User: The target is an NADH-dependent flavin reductase: MTEAPATTKNIDPRELRNAFGKFATGVTVVTCRTPDGTPHGATVNAFTAVSLDPPLAQVTLIRGNKASQYLEDQPFAINIMAEDQLDLCLNFAGKPMAAPPEWRSDEGIPVLCGNAATIECKPWRIYDGGDHIIVIGEVTDIEVTDANPLLFFSGKFRELGPHCEGSPWEASGDALAFGWFEGSTSFKSF

The starting design is a 65-residue minibinder: SIYEEIWESFLRYLEANGGPEEADGNYFEVFELFQSDISDEEMAAALEEYPDDFEAFMRALRSLL

The two are predicted to dock like this:
């Protein structure tokens, strides 16, 4: 008789990951300091806005994540990454850059330079999430820029595309009228 | 570094498996292992055991968490 794959879990983890991957996200790097004062970061796409009053944001980290031990009792930042920061995202995910990251300051909460947005937090609460933890931060400061975000969809990093209702770039019949669009690089069509 | 070797193995796996709609891998699943308490030595040992089977490699590492 077969080895009875029917005794496995009800949801195939591969199918679950594929289903989750259909929900497009941005990309964040969560940054804090280690006890010796060194900046530390973890690349995370499981970010959600939680509340406006009080102002709360969350990230979800695997339980073995090195950063998780530092987020309970000290300020941290959620760096919402810009489309030109892929190398920084990979650096904090274990593929080191040749040059060290640029930090806004060598004191206080570590914040990366060039983000699409920055959310500075103090610890609020950590909840159980199975094989992950849910880290809630109370927002103490923000910065928003004009940079386009780095996106993640279906297992791949993506650039932001045009908006859905026909952009001015498509409607005119001219070449892309704004020049800067031709100066930006699309990675590839799908 | 061991991270570069694993990253290259992951990229080969994705190429072999037809891109995002066919791939079992997810960049953030790989990132979670790199960001974990698994040591470089443990990662190297798993890669030596499963040099051409990225799924088996990842399962071996995840079993350490």
């Amino acid at each position: 008789m077969t080895e009875a794959p029917a005794t496995t879990k009800n949801i195939d983890p591969r199918e679950l990951r594929n289903a989750f991957g259909k929900f497009a996200t941005g990309v964040t790097v969560v940054t804090c300091r280690t006890p010796d004062g060194t900046p530390h970061g973890a690349t995370v796409n499981a970010f959600t806005a939680v509340s406006l009053d009080p102002p709360l944001a969350q990230v979800t980290l695997i339980r073995g994540n090195k950063a998780s031990q530092y987020l309970e009792d000290q300020p941290f930042a959620i760096n919402i990454m810009a489309e030109d920061q892929l190398d920084l995202c990979l650096n904090f995910a274990g593929k080191p850059m040749a040059a060290p990251p640029e930090w806004r300051s060598d004191e206080g909460i570590p914040v990366l330079c060039g983000n699409a947005a920055t959310i500075e937090c103090k610890p609020w609460r950590i909840y159980d999430g199975g094989d992950h933890i849910i880290v809630i931060g109370e927002v103490t400061d923000i910065e928003v820029t004009d940079a386009n975000p780095l996106l993640f969809f279906s297992g791949k990093f993506r650039e932001l595309g045009p908006h859905c209702e026909g952009s001015p770039w498509e409607a005119s019949g001219d070449a892309l009228a704004f020049g800067w669009f031709e100066g930006s690089t699309s990675f590839k069509s799908f | 570094s061991i991270y570069e070797e694993i990253w290259e193995s992951f990229l080969r796996y994705l190429e072999a498996n037809g891109g995002p709609e066919e791939a079992d891998g997810n960049y953030f699943e790989v990132f979670e292992l790199f960001q974990s308490d698994i040591s470089d030595e443990e990662m190297a040992a798993a890669l030596e055991e499963y040099p051409d089977d990225f799924e088996a490699f990842m399962r071996a590492l995840r079993s350490l968490l």

What is the site like?

Expert: It combines hydrophobic target residues, including Ile62, Ala93 and Phe157, with basic ones, including Arg17, Lys66 and Lys156. All structures here are computer models, and every effect on binding is predicted from them, not measured.

User: What does mutating binder Gln35 to Met and Glu55 to Lys do?

Expert: The starting design cannot be placed reliably on the target, so neither residue has known contacts. Predicted affinity decreases, and the start remains the incumbent, the best design so far. The variant's placement is also uncertain, leaving the loss unexplained.

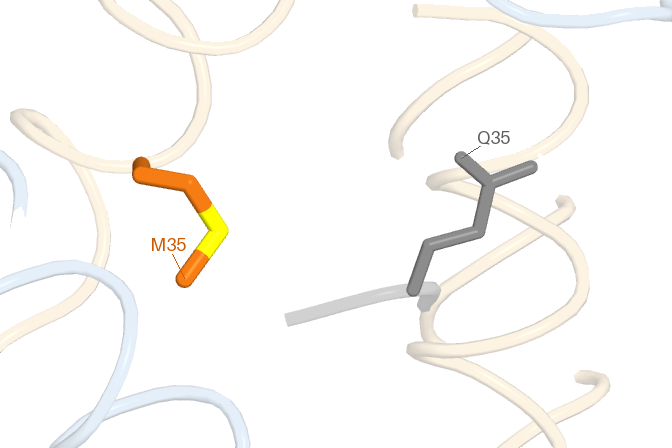
Gln35 to Met is shown with the old binder overlaid on the new pose, old side chain gray and new orange, with no target residue (otherwise blue) near enough to draw. Throughout, dashed lines are the polar contacts of just the one model drawn; the text counts only contacts that most of the models share.

User: And Phe31 to Ile, in helix 2?

Expert: Phe31 likewise has no assignable partners. Predicted affinity is higher, and Ile31 is carried forward. The binder now has a credible pose, with Ile31 against target Ala93 and Phe157. A compact, branched side chain may fit this hydrophobic patch better than a ring.

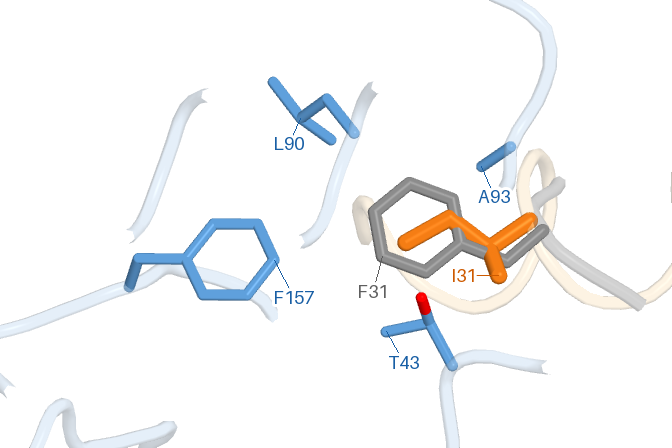
Phe31 to Ile is shown with target Thr43, Leu90, Ala93 and Phe157.

User: What about Asp24 to Tyr?

Expert: This loop aspartate only grazes target Arg14 and Asn18. Predicted affinity is essentially unchanged, so Asp24 stays. Tyrosine rests against target Arg14, but binder Gly25 loses its backbone hydrogen bond to target Lys156, and binder Asn26 leaves target Arg17. These changes may cancel.

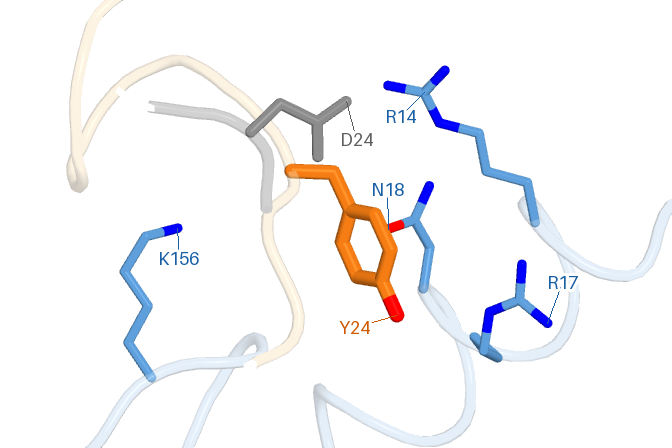
Asp24 to Tyr appears with target Arg14, Arg17, Asn18 and Lys156.

User: Glu32 to Leu with Phe34 to Gln?

Expert: In helix 2, Glu32 forms a salt bridge with target Arg17, touches Ile62 and hydrogen-bonds to His132, while Phe34 lies against target Ala93. The predicted loss is large, and the incumbent stands. No dependable pose remains. Removing the charge, the aromatic packing or both could be responsible.

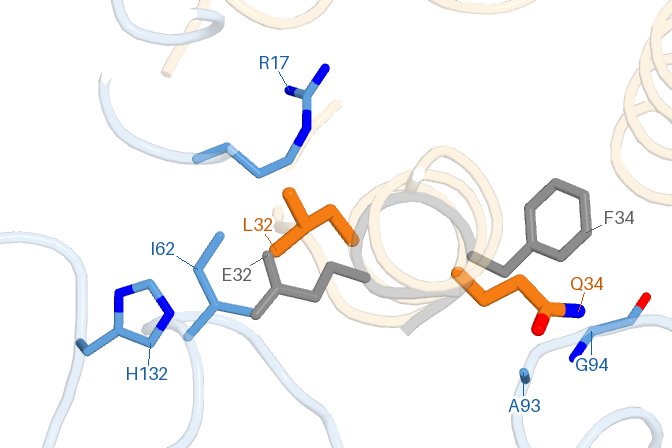
Glu32 to Leu and Phe34 to Gln appear with target Arg17, Ile62, Ala93, Gly94 and His132.

User: How does Glu29 to Val fare?

Expert: Glu29, in helix 2, lies along target Arg17 and pairs with its charge. The variant is inferior by the score and is dropped. Valine still touches that arginine but cannot form the salt bridge, a likely cause. Binder Ala23 and Gly25 also lose backbone hydrogen bonds to target Lys156, although binder Gln35 gains bonds to target Asn65 and Phe92.

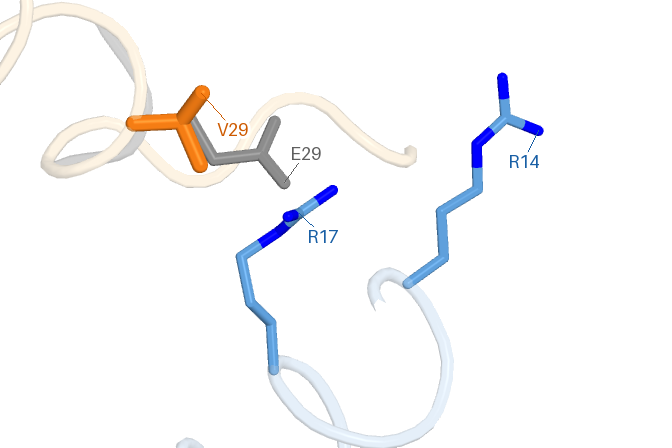
Glu29 to Val is shown with target Arg14 and Arg17.

User: What happens in the round with Tyr3 to Met and Gln35 to Asn?

Expert: Tyr3, in helix 1, touches target Gly94. Gln35, in helix 2, contacts target Ala42 and hydrogen-bonds to the backbones of Thr43 and Lys66. Predicted affinity increases, and both mutations join the incumbent. Met3 retains the glycine contact, while Asn35 keeps the bond to target Thr43 and engages Asn65. Binder Glu4 now reaches target Pro96, and binder Phe34 reaches target Phe92 and Gly94. This broader packing may help, but neither mutation can be credited alone.

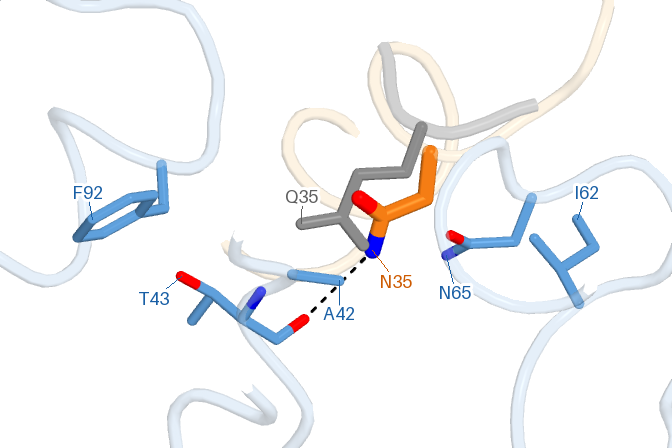
Gln35 to Asn appears with target Ala42, Thr43, Ile62, Asn65 and Phe92.

User: Gly25 to Ile with Phe28 to Met?

Expert: The backbone of loop residue Gly25 bonds to target Lys156. Phe28, in helix 2, sits against target Thr43, Val44, Asn45, Phe152 and Phe157. The pair is predicted to be advantageous and is kept. Met28 has the same partners, Ile25 only brushes the target, and binder Glu21 gains a backbone bond to target Lys156. Flexible methionine may settle more easily into the patch, though its effect is not isolated.

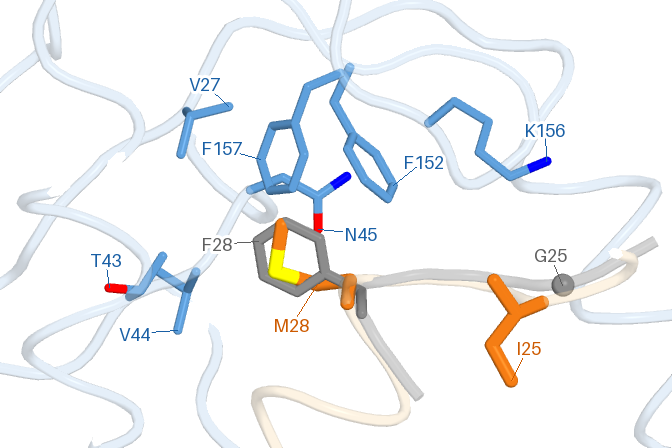
Phe28 to Met and Gly25 to Ile appear with target Val27, Thr43, Val44, Asn45, Phe152, Lys156 and Phe157.

User: And Trp7 to Met with Tyr27 to Gln?

Expert: Trp7, in helix 1, covers target Leu90, Gly94 and Lys95 and hydrogen-bonds to the Ala93 backbone. Tyr27, in helix 2, lies against target Lys156 and Phe157 and bonds backbone to backbone with Gly155. Predicted affinity is far lower, so both aromatics stay. The variant has no trustworthy placement, suggesting that at least one ring supplies packing a slimmer side chain cannot.

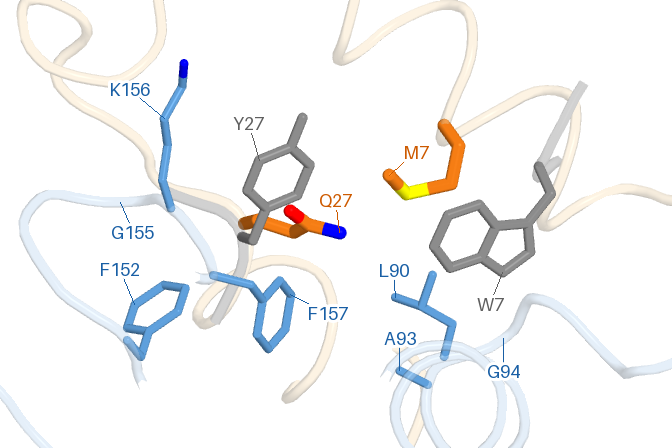
Tyr27 to Gln and Trp7 to Met appear with target Leu90, Ala93, Gly94, Phe152, Gly155, Lys156 and Phe157.

User: What about Glu21 to Ala with Asn35 to Tyr?

Expert: Both make backbone hydrogen bonds, loop residue Glu21 to target Lys156 and Asn35 to target Lys66. The combination is predicted to be severely damaging and is discarded. Its pose is unresolved. Since alanine retains the backbone groups, crowding by tyrosine is a plausible but unproven cause.

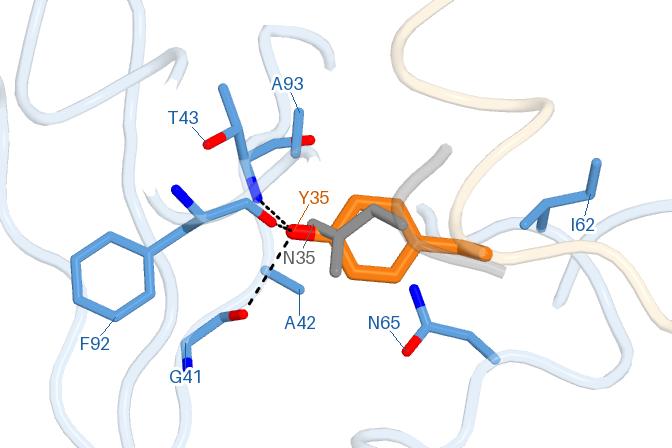
Asn35 to Tyr is shown with target Gly41, Ala42, Thr43, Ile62, Asn65, Phe92 and Ala93.

User: Asp24 to Phe with Glu29 to Gly?

Expert: In the incumbent, these form salt bridges with target Arg14 and Arg17, respectively. This round brings a large predicted loss, and neither is adopted. Phe24 touches target Pro13 and Arg14 and makes a backbone bond to Arg17, while Gly29 has no persistent partner. Losing the charge pairing probably hurts, and glycine may also loosen helix 2.

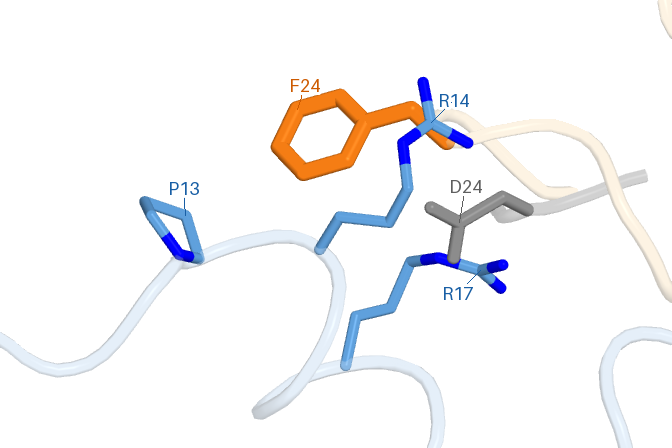
Asp24 to Phe appears with target Pro13, Arg14 and Arg17, the old binder overlaid on the new pose.

User: How about Pro20 to Gln with Ser36 to Tyr?

Expert: Both sit in loops, Pro20 skimming target Lys156 and Ser36 skimming target Gly64, Asn65 and Lys66. Predicted affinity decreases sharply, and the incumbent holds. The variant cannot be positioned with confidence, and such faint original contacts do not explain why.

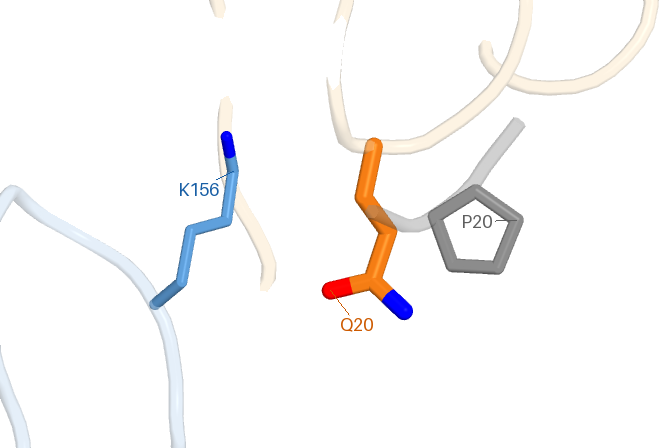
Pro20 to Gln appears with target Lys156, the variant overlaid on the earlier design's pose.

User: Asn35 to Gln with Ser36 to Lys?

Expert: Asn35 has its backbone bond to target Lys66, and Ser36 its light touch on the same stretch. The variant is superior by the score and becomes the incumbent. Gln35 keeps that bond, contacts target Ala42, Thr43 and Ala93, and hydrogen-bonds to the Thr43 backbone. Lys36 meets target Gly64, while binder Asp37 gains contact with target Lys66 and a hydrogen bond to Gln69. Glutamine's reach may help here, but the reverse mutation was part of an earlier predicted gain, so neither amide is clearly preferable.

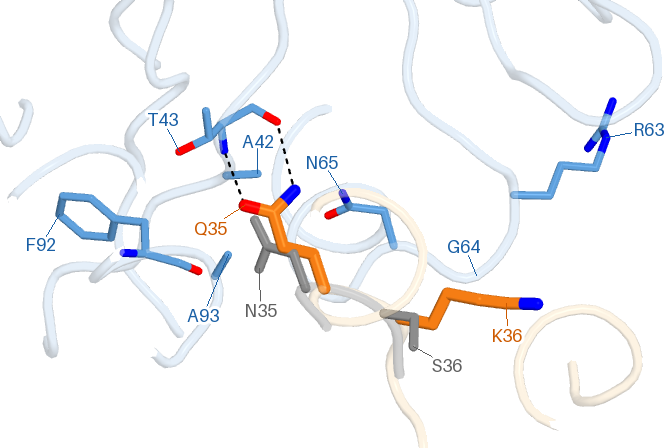
Asn35 to Gln and Ser36 to Lys appear with target Ala42, Thr43, Arg63, Gly64, Asn65, Phe92 and Ala93.

User: And Glu29 to Asp with Leu65 to Phe?

Expert: Glu29 pairs with target Arg17, and the terminal Leu65 scarcely reaches target Gly64. Predicted affinity is lower, so neither is kept. Asp29 preserves the salt bridge and Phe65 rests on target Arg63 and Gly64, but binder Asp37 loses its bond to target Gln69. The shorter acid or the larger ring may shift the fit.

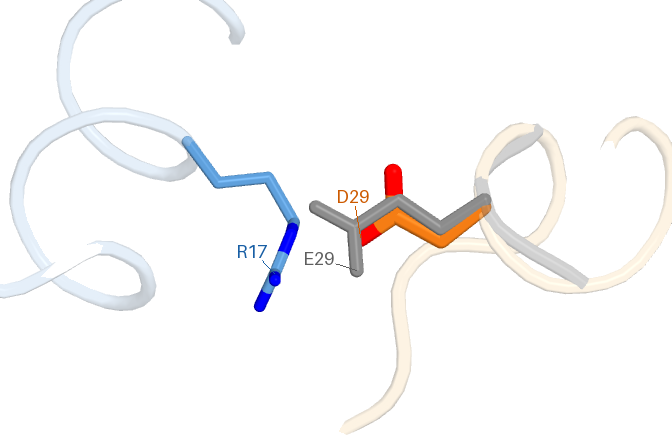
Glu29 to Asp is shown with target Arg17.

User: What does Glu4 to Val do?

Expert: Glu4, in helix 1, leans on target Pro96. The mutation is predicted to be tolerated, with no clear gain, so Glu4 remains. Valine makes the same contact, suggesting that charge matters little here.

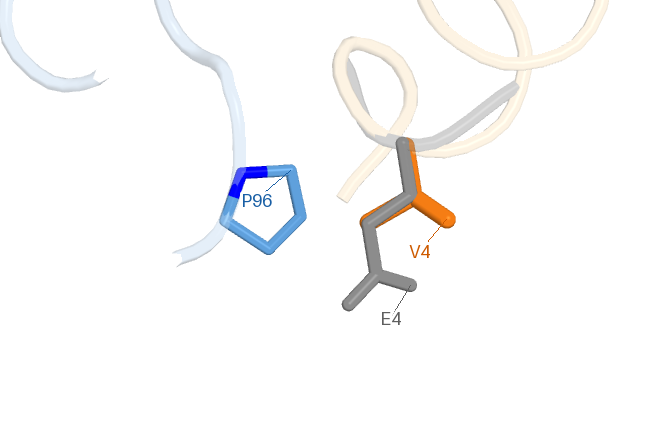
Glu4 to Val is shown with target Pro96.

User: Tyr27 to Pro?

Expert: Tyr27 still contacts target Lys156 and Phe157 and bonds to the Gly155 backbone. The variant is far inferior by the score and is set aside. Proline merely touches target Gly155, and binder Ile31 loses contact with target Phe157. Proline lacks both an aromatic ring and a backbone amide hydrogen, which probably explains the lost packing and bond.

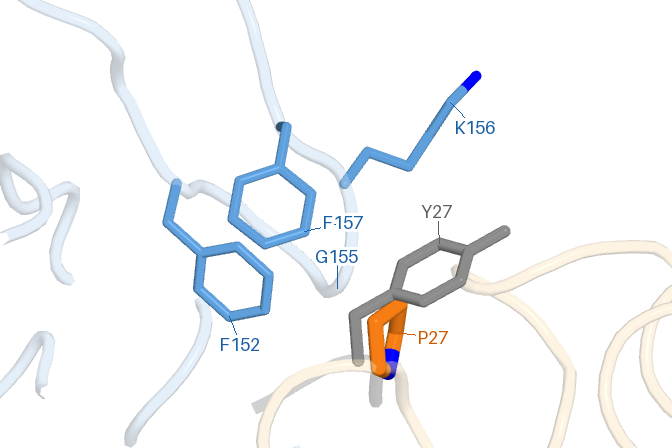
Tyr27 to Pro appears with target Phe152, Gly155, Lys156 and Phe157.

User: Which design is best overall?

Expert: The incumbent, whose predicted affinity is far higher than the start's and whose modelled interface is confident. It carries Met3, Ile25, Met28, Ile31 and Lys36, with Gln35 restored: SIMEEIWESFLRYLEANGGPEEADINYMEVIELFQKDISDEEMAAALEEYPDDFEAFMRALRSLL

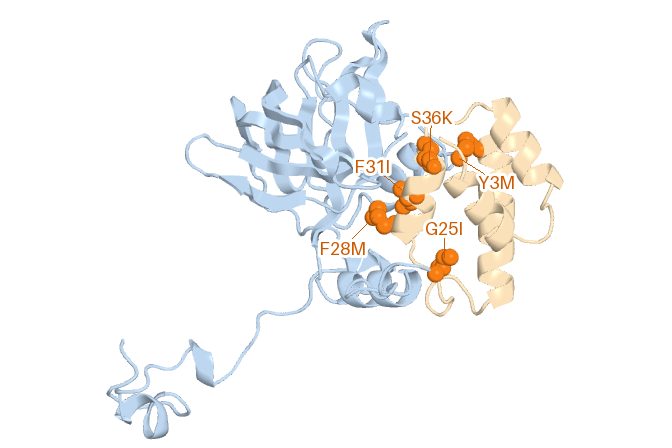
The final complex shows the target in pale blue and the binder in pale orange, with side chains that differ from the start as orange spheres.

User: What does this target want from a binder?

Expert: The predictions favor a hydrophobic face on helix 2, with Ile31 against target Ala93 and Phe157, and Met28 alongside. Only Ile31 shows a predicted gain on its own. They also favor binder Tyr27 beside target Gly155, Glu29 opposite target Arg17 and, from paired mutations only, binder Trp7, Glu32, Phe34 and an amide side chain at 35. Binder positions 4 and 24 each tolerate a substitution. The predictions argue against proline at 27 and uncharged residues at 29 and, less certainly, against bulky rings at 35 or 36.